Biochemist: The target is the LPS export ABC transporter periplasmic protein LptC, from Bacteroidota: MKFLRRLHTYYLSVVLLFLCSLTACENSLDDINRITAKETGVETAKGVTILYTIGSKTKSRISAPLMLRHQEAVPYIEFTKTIHADFFNDTLGIESTMDAHYAKYNETESKVFLRDSVVVINTKGDTLYCNELYWDRKRTGEEFYTDKPVRIRTPTHILDGDGLDAPQDFKSWHLINGRGIVRVGSSEFPQ

The starting design is an 84-residue minibinder: MGNRIEETVGNVRMVLVYEGGVVRLNAIVIDEDDPEITNEQEFTLVPLPPPDGDSDEAIRAFLERAAEWGVEFVRKVIRPRRRR

Backbone model:
């Protein structure tokens, strides 16, 4: 009875542990460099990189010089000293980037609140400027949204709105009460 | 007057007006579920080629070309709001 588990069980257990280690490395917060434990219920980490991965594919990479994790009844995370994010397409190319001076994330929710000098840039260099933005990864196709003023700058457009909804790749957008100046080149104008 | 064109592009009513050497494009986005809910957007198009003259016919022909461009602008850049 015990000997039926000797070799096969040990090899299977070792293989399973090895596979779990590989998966854990891809799905963990293993880049938290330092946590200062204080008796205040706030954990501090410096030089943070967080990889969000589904299966073997990284979907986003978040980096910040400072992260605060608050041990409240509803725990939350703050990035009070800037935050940068890279958003990846299905082939692991960067489809857009985001920078902000502040972010707050409730650990029980799927959305991140971004504030103060928020900048989103797509692969063509089209740029969103706003003071407040939500990023919600469960809101497929409209992950970025705000009801506050925005500006979009492209090589030919300067657009303003009282709000925005946009997919994460920021290749398109819906402006609320959109307005702006559009330059139309002579080669673009129908003849 | 021939200085105004209106067209419908999907759920967007597009209005173009030529005034003061520019084209003003108003895009009235109509909610697909409630037609009383609208979002209006206004853009100033800085046309590089001016009209071929200041007659009503020249301005109308110019606006027809601007409307063709405006249809593509609405389709590509003014994404309709999605509702769930």
């Amino acid at each position: 009875m015990k000997f039926l588990r000797r070799l096969h069980t040990y090899y299977l257990s070792v293989v399973l542990l090895f596979l779990c280690s590989l998966t854990a490395c891809e799905n963990s917060l293993d880049d938290i460099n330092r946590i200062t434990a204080k008796e205040t219920g706030v954990e501090t980490a410096k030089g943070v990189t967080i990889l969000y991965t589904i299966g073997s594919k990284t979907k986003s990479r978040i980096s910040a010089p400072l992260m605060l994790r608050h041990q409240e009844a509803v725990p939350y995370i703050e990035f009070t000293k800037t935050i940068h994010a890279d958003f990846f397409n299905d082939t692991l190319g960067i489809e857009s980037t985001m920078d902000a001076h502040y972010a707050k994330y409730n650990e029980t929710e799927s959305k991140v609140f971004l504030r103060d000098s928020v900048v989103v840039i797509n692969t063509k260099g089209d740029t969103l400027y706003c003071n407040e933005l939500y990023w919600d990864r469960k809101r497929t196709g409209e992950e970025f949204y705000t009801d506050k003023p925005v500006r979009i700058r492209t090589p030919t457009h300067i657009l303003d709105g009282d709000g925005l909804d946009a997919p994460q790749d920021f290749k398109s957008w819906h402006l609320i009460n959109g307005r702006g100046i559009v330059r139309v080149g002579s080669s673009e104008f129908p003849q | 007057m021939g200085n105004r064109i209106e067209e419908t592009v999907g759920n967007v009513r597009m209005v173009l007006v030529y005034e003061g050497g520019v084209v003003r494009l108003n895009a009235i986005v109509i909610d697909e579920d409630d037609p009383e809910i609208t979002n209006e957007q206004e853009f100033t198009l800085v046309p590089l080629p001016p009209p071929d003259g200041d007659s009503d016919e020249a301005i109308r022909a110019f606006l027809e070309r601007a409307a063709e461009w405006g249809v593509e602008f609405v389709r590509k850049v003014i994404r309709p709001r999605r509702r769930r």

Where do they meet?

Structural biologist: The binder's fourth strand pairs with the target backbone from G178 to V184. Its helix lies against target V182, F189 and P190, and its tail arginines reach target E142 and D165. Every residue we number above 100 belongs to the target, and the rest to the binder. All structures and binding outcomes here are computed predictions, not measurements.

Biochemist: Taking the start as the parent sequence, where does the variant with Q41R and R79L stand?

Structural biologist: Far behind in predicted binding. In the parent, strand residue Q41 hydrogen-bonds to the backbone of target L175, and tail residue R79 forms a salt bridge with E142. The variant cannot be placed reliably on the target, so its contacts are unknown and neither substitution can be singled out.

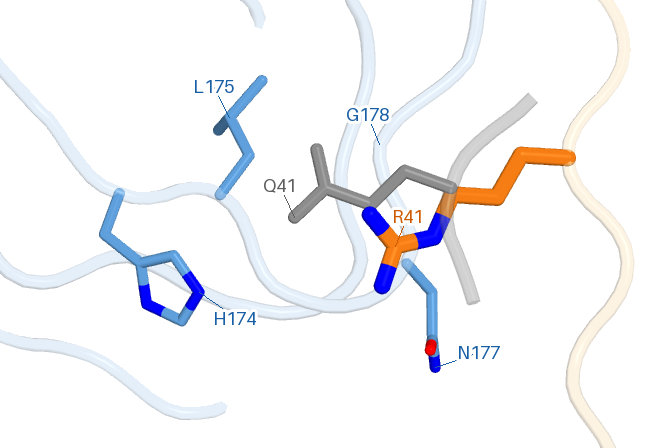
Q41R beside target H174, L175, N177 and G178, with the old side chain gray, the new one orange and target residues blue. Only one of the repeated predictions is pictured each time, with dashes for its possible hydrogen bonds; some don't hold up in repeat predictions, and the text doesn't count them.

Biochemist: Does E42L strengthen binding?

Structural biologist: Yes, predicted binding improves, and this becomes the parent sequence. Glutamate and leucine make the same backbone hydrogen bonds with target G178 and G180. Binder E40 adds one with G178, while Q41 and R79 lose some contacts. Leucine suits strands and may steady the pairing.

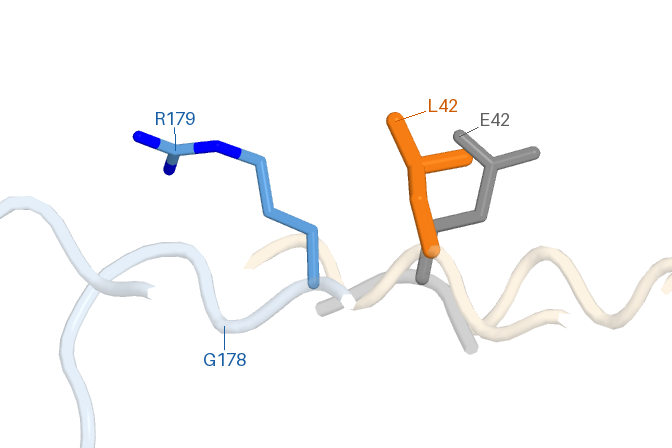
E42L beside target G178 and R179.

Biochemist: Would the L42N variant be preferred over this parent?

Structural biologist: No, neither is predicted to bind better, so leucine stays. Asparagine keeps the backbone bonds to target G178 and G180, although E40 loses its bond to G178. Apparently neither that extra bond nor a hydrophobic side chain at 42 is essential.

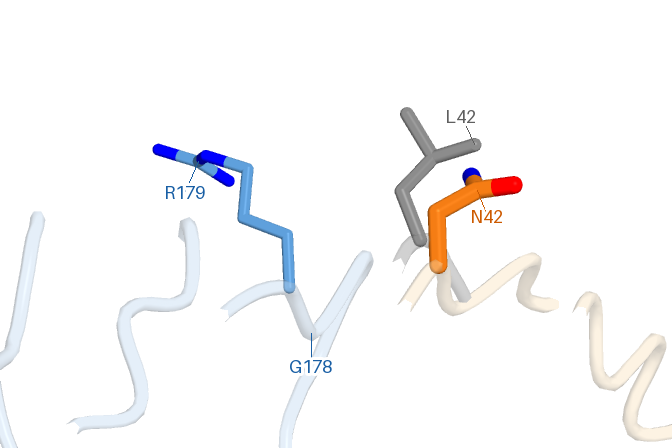
L42N beside target G178 and R179.

Biochemist: Is binding lost with E40I and F43Y?

Structural biologist: Yes, modelled binding declines. Strand position 40 gives up its hydrogen bonds to target N177 and G178 and only grazes them. Tyrosine keeps the contacts of F43 and adds V182, but may bring a polar hydroxyl into hydrophobic surroundings near L159. Either substitution could be responsible.

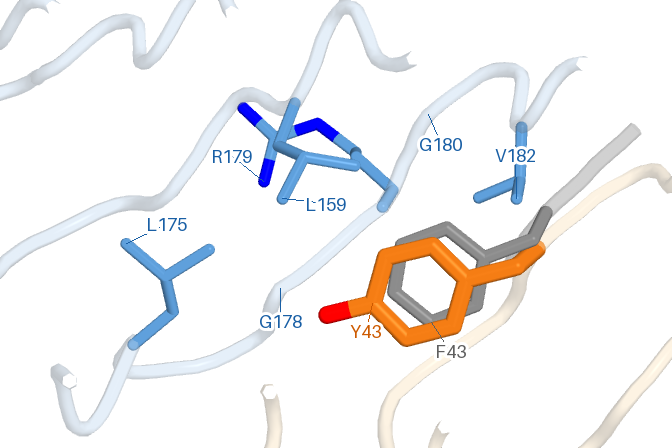
F43Y among target L159, L175, G178, R179, G180 and V182.

Biochemist: Where does P47D with P80R stand relative to the parent sequence?

Structural biologist: Level with it in the predictions, so neither is kept. Just past the strand, aspartate replaces proline's packing against target R183 with a salt bridge. Binder N39 and E40 lose hydrogen bonds, perhaps offsetting that. Tail position 80 has no lasting contact either way.

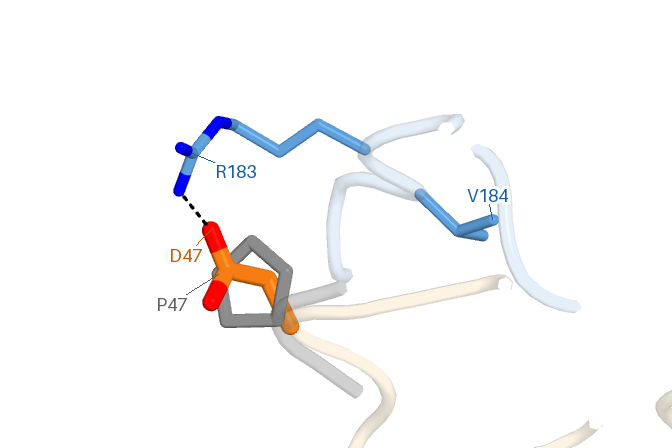
P47D near target R183 and V184.

Biochemist: Does combining L42N with P47D strengthen binding?

Structural biologist: Yes, computed binding is stronger, and both enter the parent sequence. N42 retains the backbone pairing with target G178 and G180, D47 only brushes R183 and V184, and binder V29 gains contact with H174. These contacts don't readily explain the gain. L42N alone and P47D with P80R are both neutral, so the combination may matter.

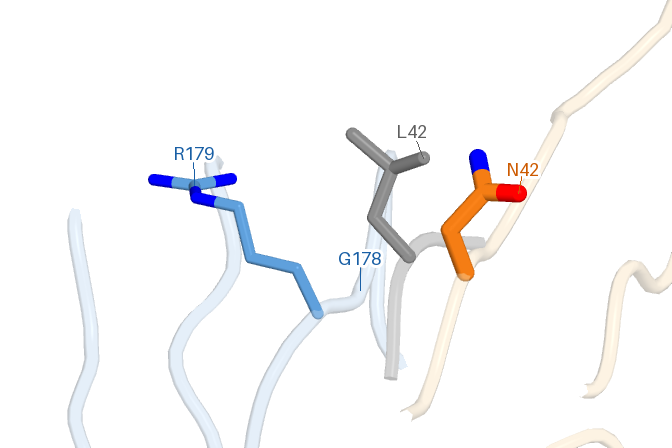
L42N, one of the paired substitutions, beside target G178 and R179.

Biochemist: Would a variant with L45R and D47L be preferred?

Structural biologist: No, the parent is predicted to bind better. L45's packing against target V182 disappears, and the backbone bonds to V182 move from binder T44 and V46 to R45 and L47. That suggests the strand slips out of register, perhaps because a charged side chain fits poorly against valine, though neither substitution is isolated.

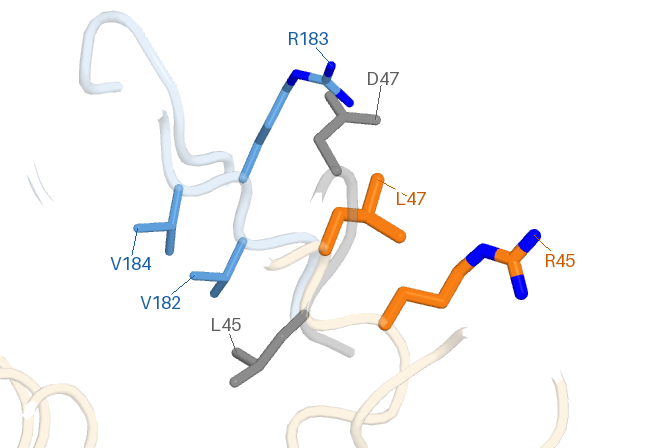
L45R and D47L along target V182, R183 and V184.

Biochemist: Is binding lost with R82P?

Structural biologist: No, it is predicted to be preserved, and the parent stays. Neither arginine nor proline holds a steady target contact at this tail position, which probably explains why such different residues are interchangeable.

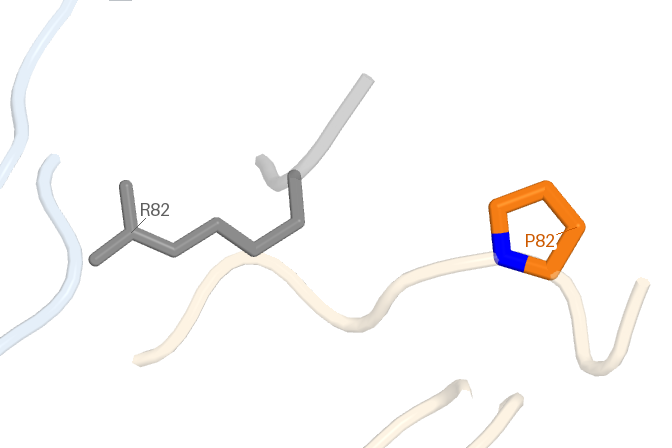
R82P, with the old binder laid onto the new pose and no target residue close enough to draw.

Biochemist: How does the variant with W69R and K76H compare with the parent?

Structural biologist: About level in modelled binding, and it is not carried forward. On the helix, W69 covers target V182, V184 and P190, whereas arginine touches V184 and hydrogen-bonds to its backbone. Histidine loses K76's salt bridge with D126 and its contacts with S172 and W173, but also removes a positive charge near K124. Gains and losses may cancel.

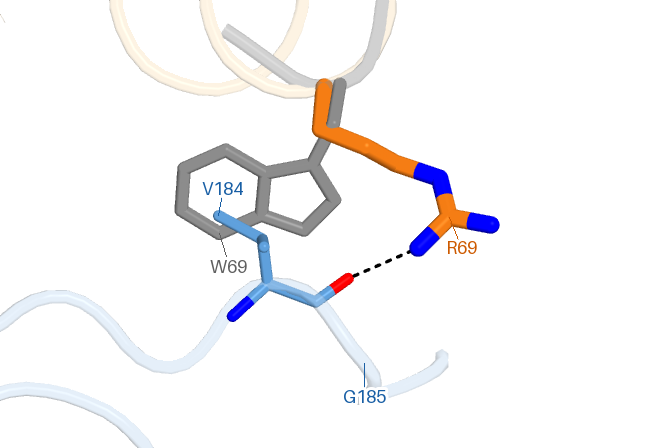
W69R near target V184 and G185, with the old binder laid onto the new pose.

Biochemist: Does R81K strengthen binding?

Structural biologist: No, predicted binding stays about the same, and arginine remains. Lysine still rests against target H174 but loses the salt bridge with D165 despite keeping the charge. That bridge from the tail seems to contribute little.

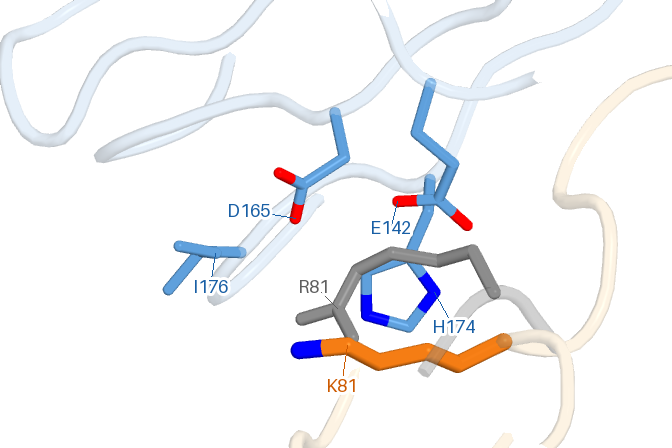
R81K near target E142, D165, H174 and I176.

Biochemist: Would V46W with R79L be preferred for engaging the target?

Structural biologist: No, the parent is expected to bind better. Tryptophan keeps valine's packing against target I181 and R183 and its backbone bonds. Leucine loses R79's hold on E142, P167, S172 and H174, and binder N39 loses hydrogen bonds too. The visible losses cluster around H174, but a cost from the bulky tryptophan cannot be excluded.

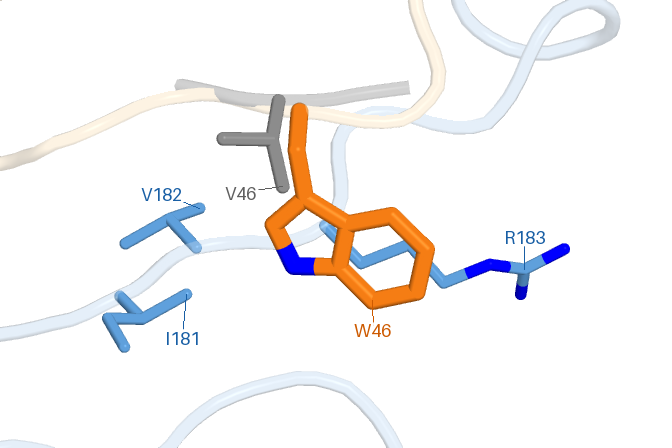
V46W against target I181, V182 and R183.

Biochemist: Is binding lost with I78A?

Structural biologist: No, a large gain is predicted, and this becomes the parent sequence. In the loop after the helix, isoleucine only skims target W173 and H174, and alanine skims H174 and L175. Elsewhere, binder Q41 and R65 gain hydrogen bonds to the backbones of G178 and P190, while V29 and N39 lose some packing. The effect looks indirect: a smaller side chain may let the binder settle more comfortably.

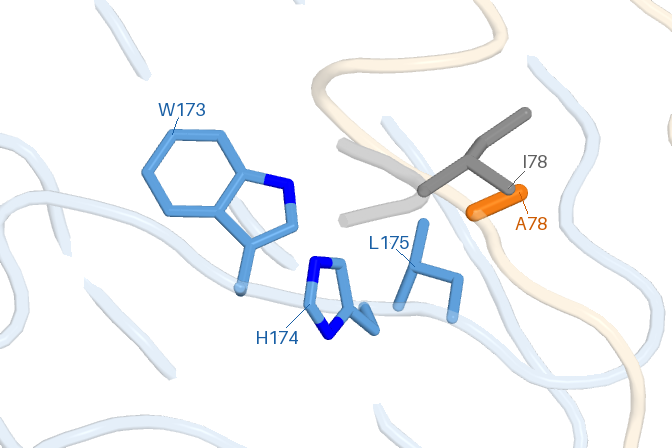
I78A beside target W173, H174 and L175.

Biochemist: Where does R79D with R84M stand against that parent?

Structural biologist: Level in computed binding, so neither is adopted. R79's salt bridges with target E142 and D165 vanish, as do R84's bridge with D165 and its packing against Y145. Both arginines also sit near target R139, so relief of repulsion may compensate. In this background, a positive charge at 79 appears dispensable.

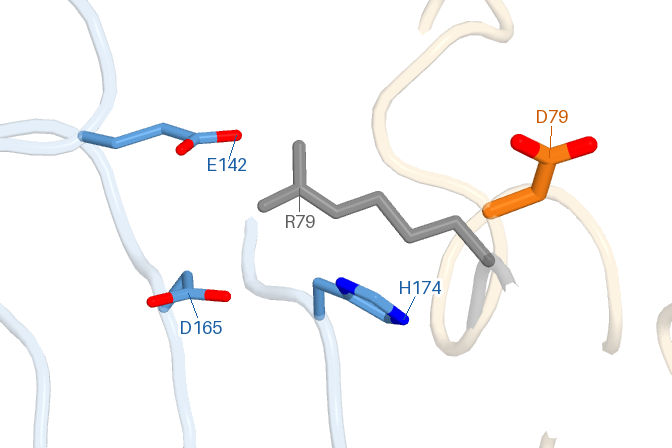
R79D near target E142, D165 and H174.

Biochemist: Does I37A strengthen binding?

Structural biologist: No, the prediction is about the same, and isoleucine stays. This loop position has no sustained contact with the target before or after, so trimming it presumably changes little at the interface.

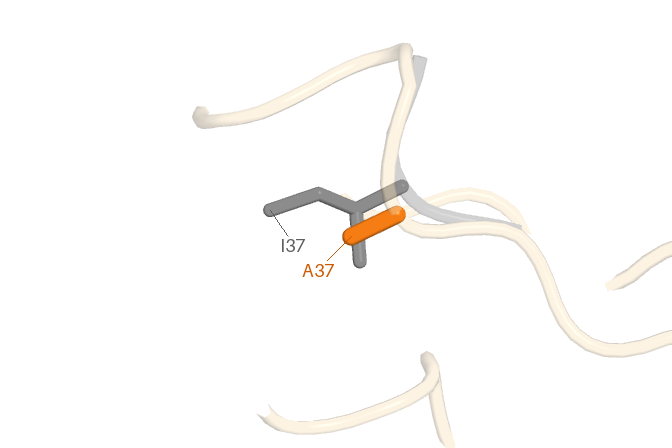
I37A, with no target residue close enough to draw.

Biochemist: Would the Q41Y variant be preferred?

Structural biologist: No, neither is modelled to bind better, so glutamine remains. Tyrosine keeps the hydrogen bond to the backbone of target L175, loses the one to G178, and adds packing against N177. Nearby, binder E40 gains a hydrogen bond while N39 loses its own, which looks like an even trade.

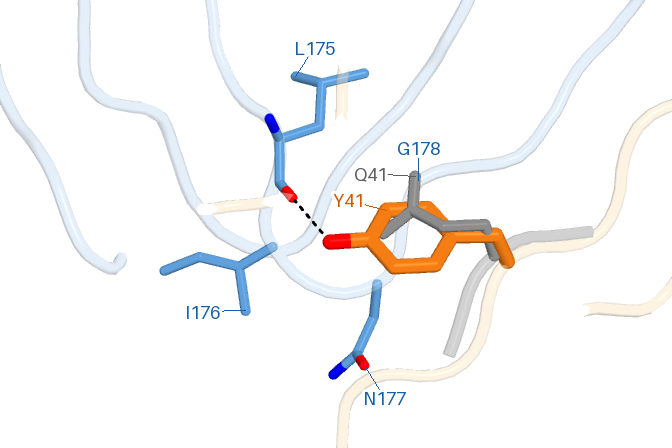
Q41Y beside target L175, I176, N177 and G178.

Biochemist: Is binding lost with F73H?

Structural biologist: No, predicted binding holds, and the parent is unchanged. From the helix, phenylalanine touches target H157, L159 and V182. Histidine keeps H157 and V182, so a smaller, more polar ring seems sufficient.

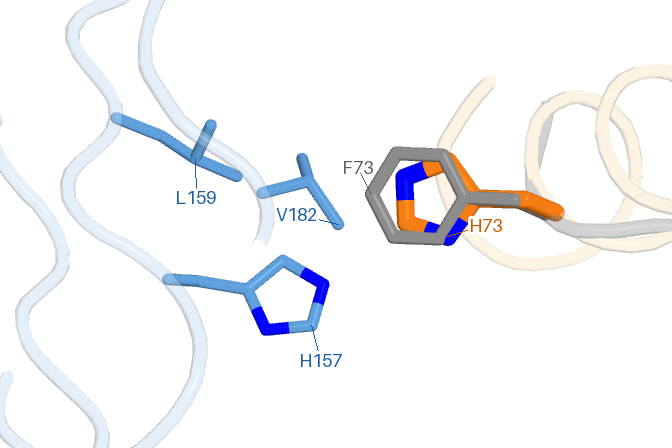
F73H facing target H157, L159 and V182.

Biochemist: Where does R81L stand relative to the parent sequence?

Structural biologist: Even with it in the predictions, and it is not kept. In this parent R81 simply lies against target I176. Leucine does likewise, plausibly standing in for the hydrocarbon part of arginine.

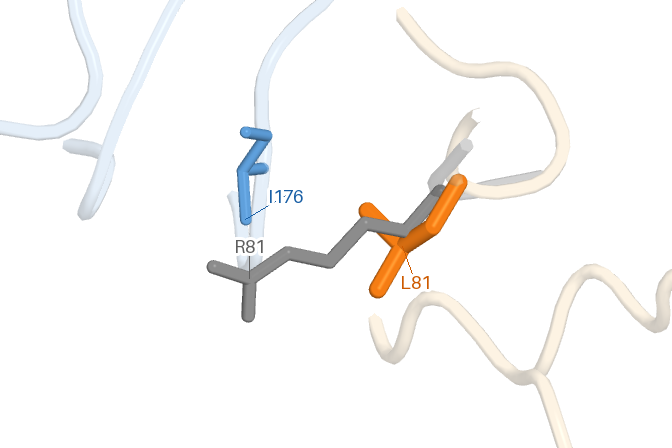
R81L against target I176.

Biochemist: Does L45M strengthen binding?

Structural biologist: No, modelled binding stays about the same, and leucine is retained. The contact from this strand position moves from target V182 to V184. Methionine is hydrophobic and flexible, so it probably serves the same nonpolar patch.

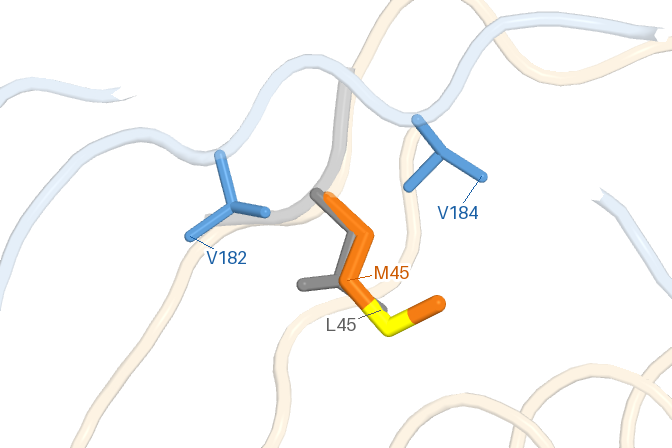
L45M near target V182 and V184.

Biochemist: Which design ranks best overall?

Structural biologist: The variant carrying E42N, P47D and I78A relative to the start. It is predicted to bind far better than the starting design, with a confidently modelled interface. Its sequence is: MGNRIEETVGNVRMVLVYEGGVVRLNAIVIDEDDPEITNEQNFTLVDLPPPDGDSDEAIRAFLERAAEWGVEFVRKVARPRRRR

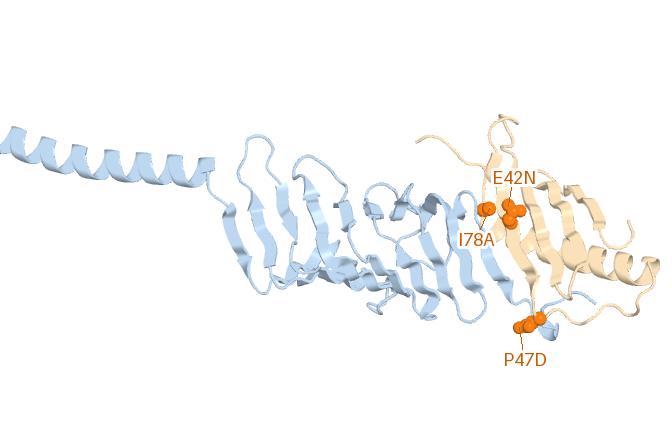
The final complex, with the target pale blue, the binder pale orange and the side chains of E42N, P47D and I78A as orange spheres.

Biochemist: What does this target want from a binder?

Structural biologist: The predictions favor a strand held in register, with binder positions 42, 44 and 46 hydrogen-bonding to the backbone of target G178, G180, V182 and V184. Along it, they favor phenylalanine at 43 against L159, a hydrophobic leucine or methionine at 45, and valine at 46 against I181 and R183. Glutamine or tyrosine serves at 41, and asparagine at 42 does well together with aspartate at 47, beside R183.

In the best model, binder L48, P49, F62, R65 and A66 gather around target F189, though no variant tests them. W69 and F73 cover V182, yet the variants replacing them hold level. After the helix, the predictions strongly favor a small alanine over isoleucine at 78, while the tail's salt bridges appear largely replaceable.

They disfavor the pairs Q41R with R79L, E40I with F43Y, L45R with D47L, and V46W with R79L. No single substitution can be blamed, but each pair puts a larger side chain on the pairing strand, so added bulk or positive charge there calls for the most caution.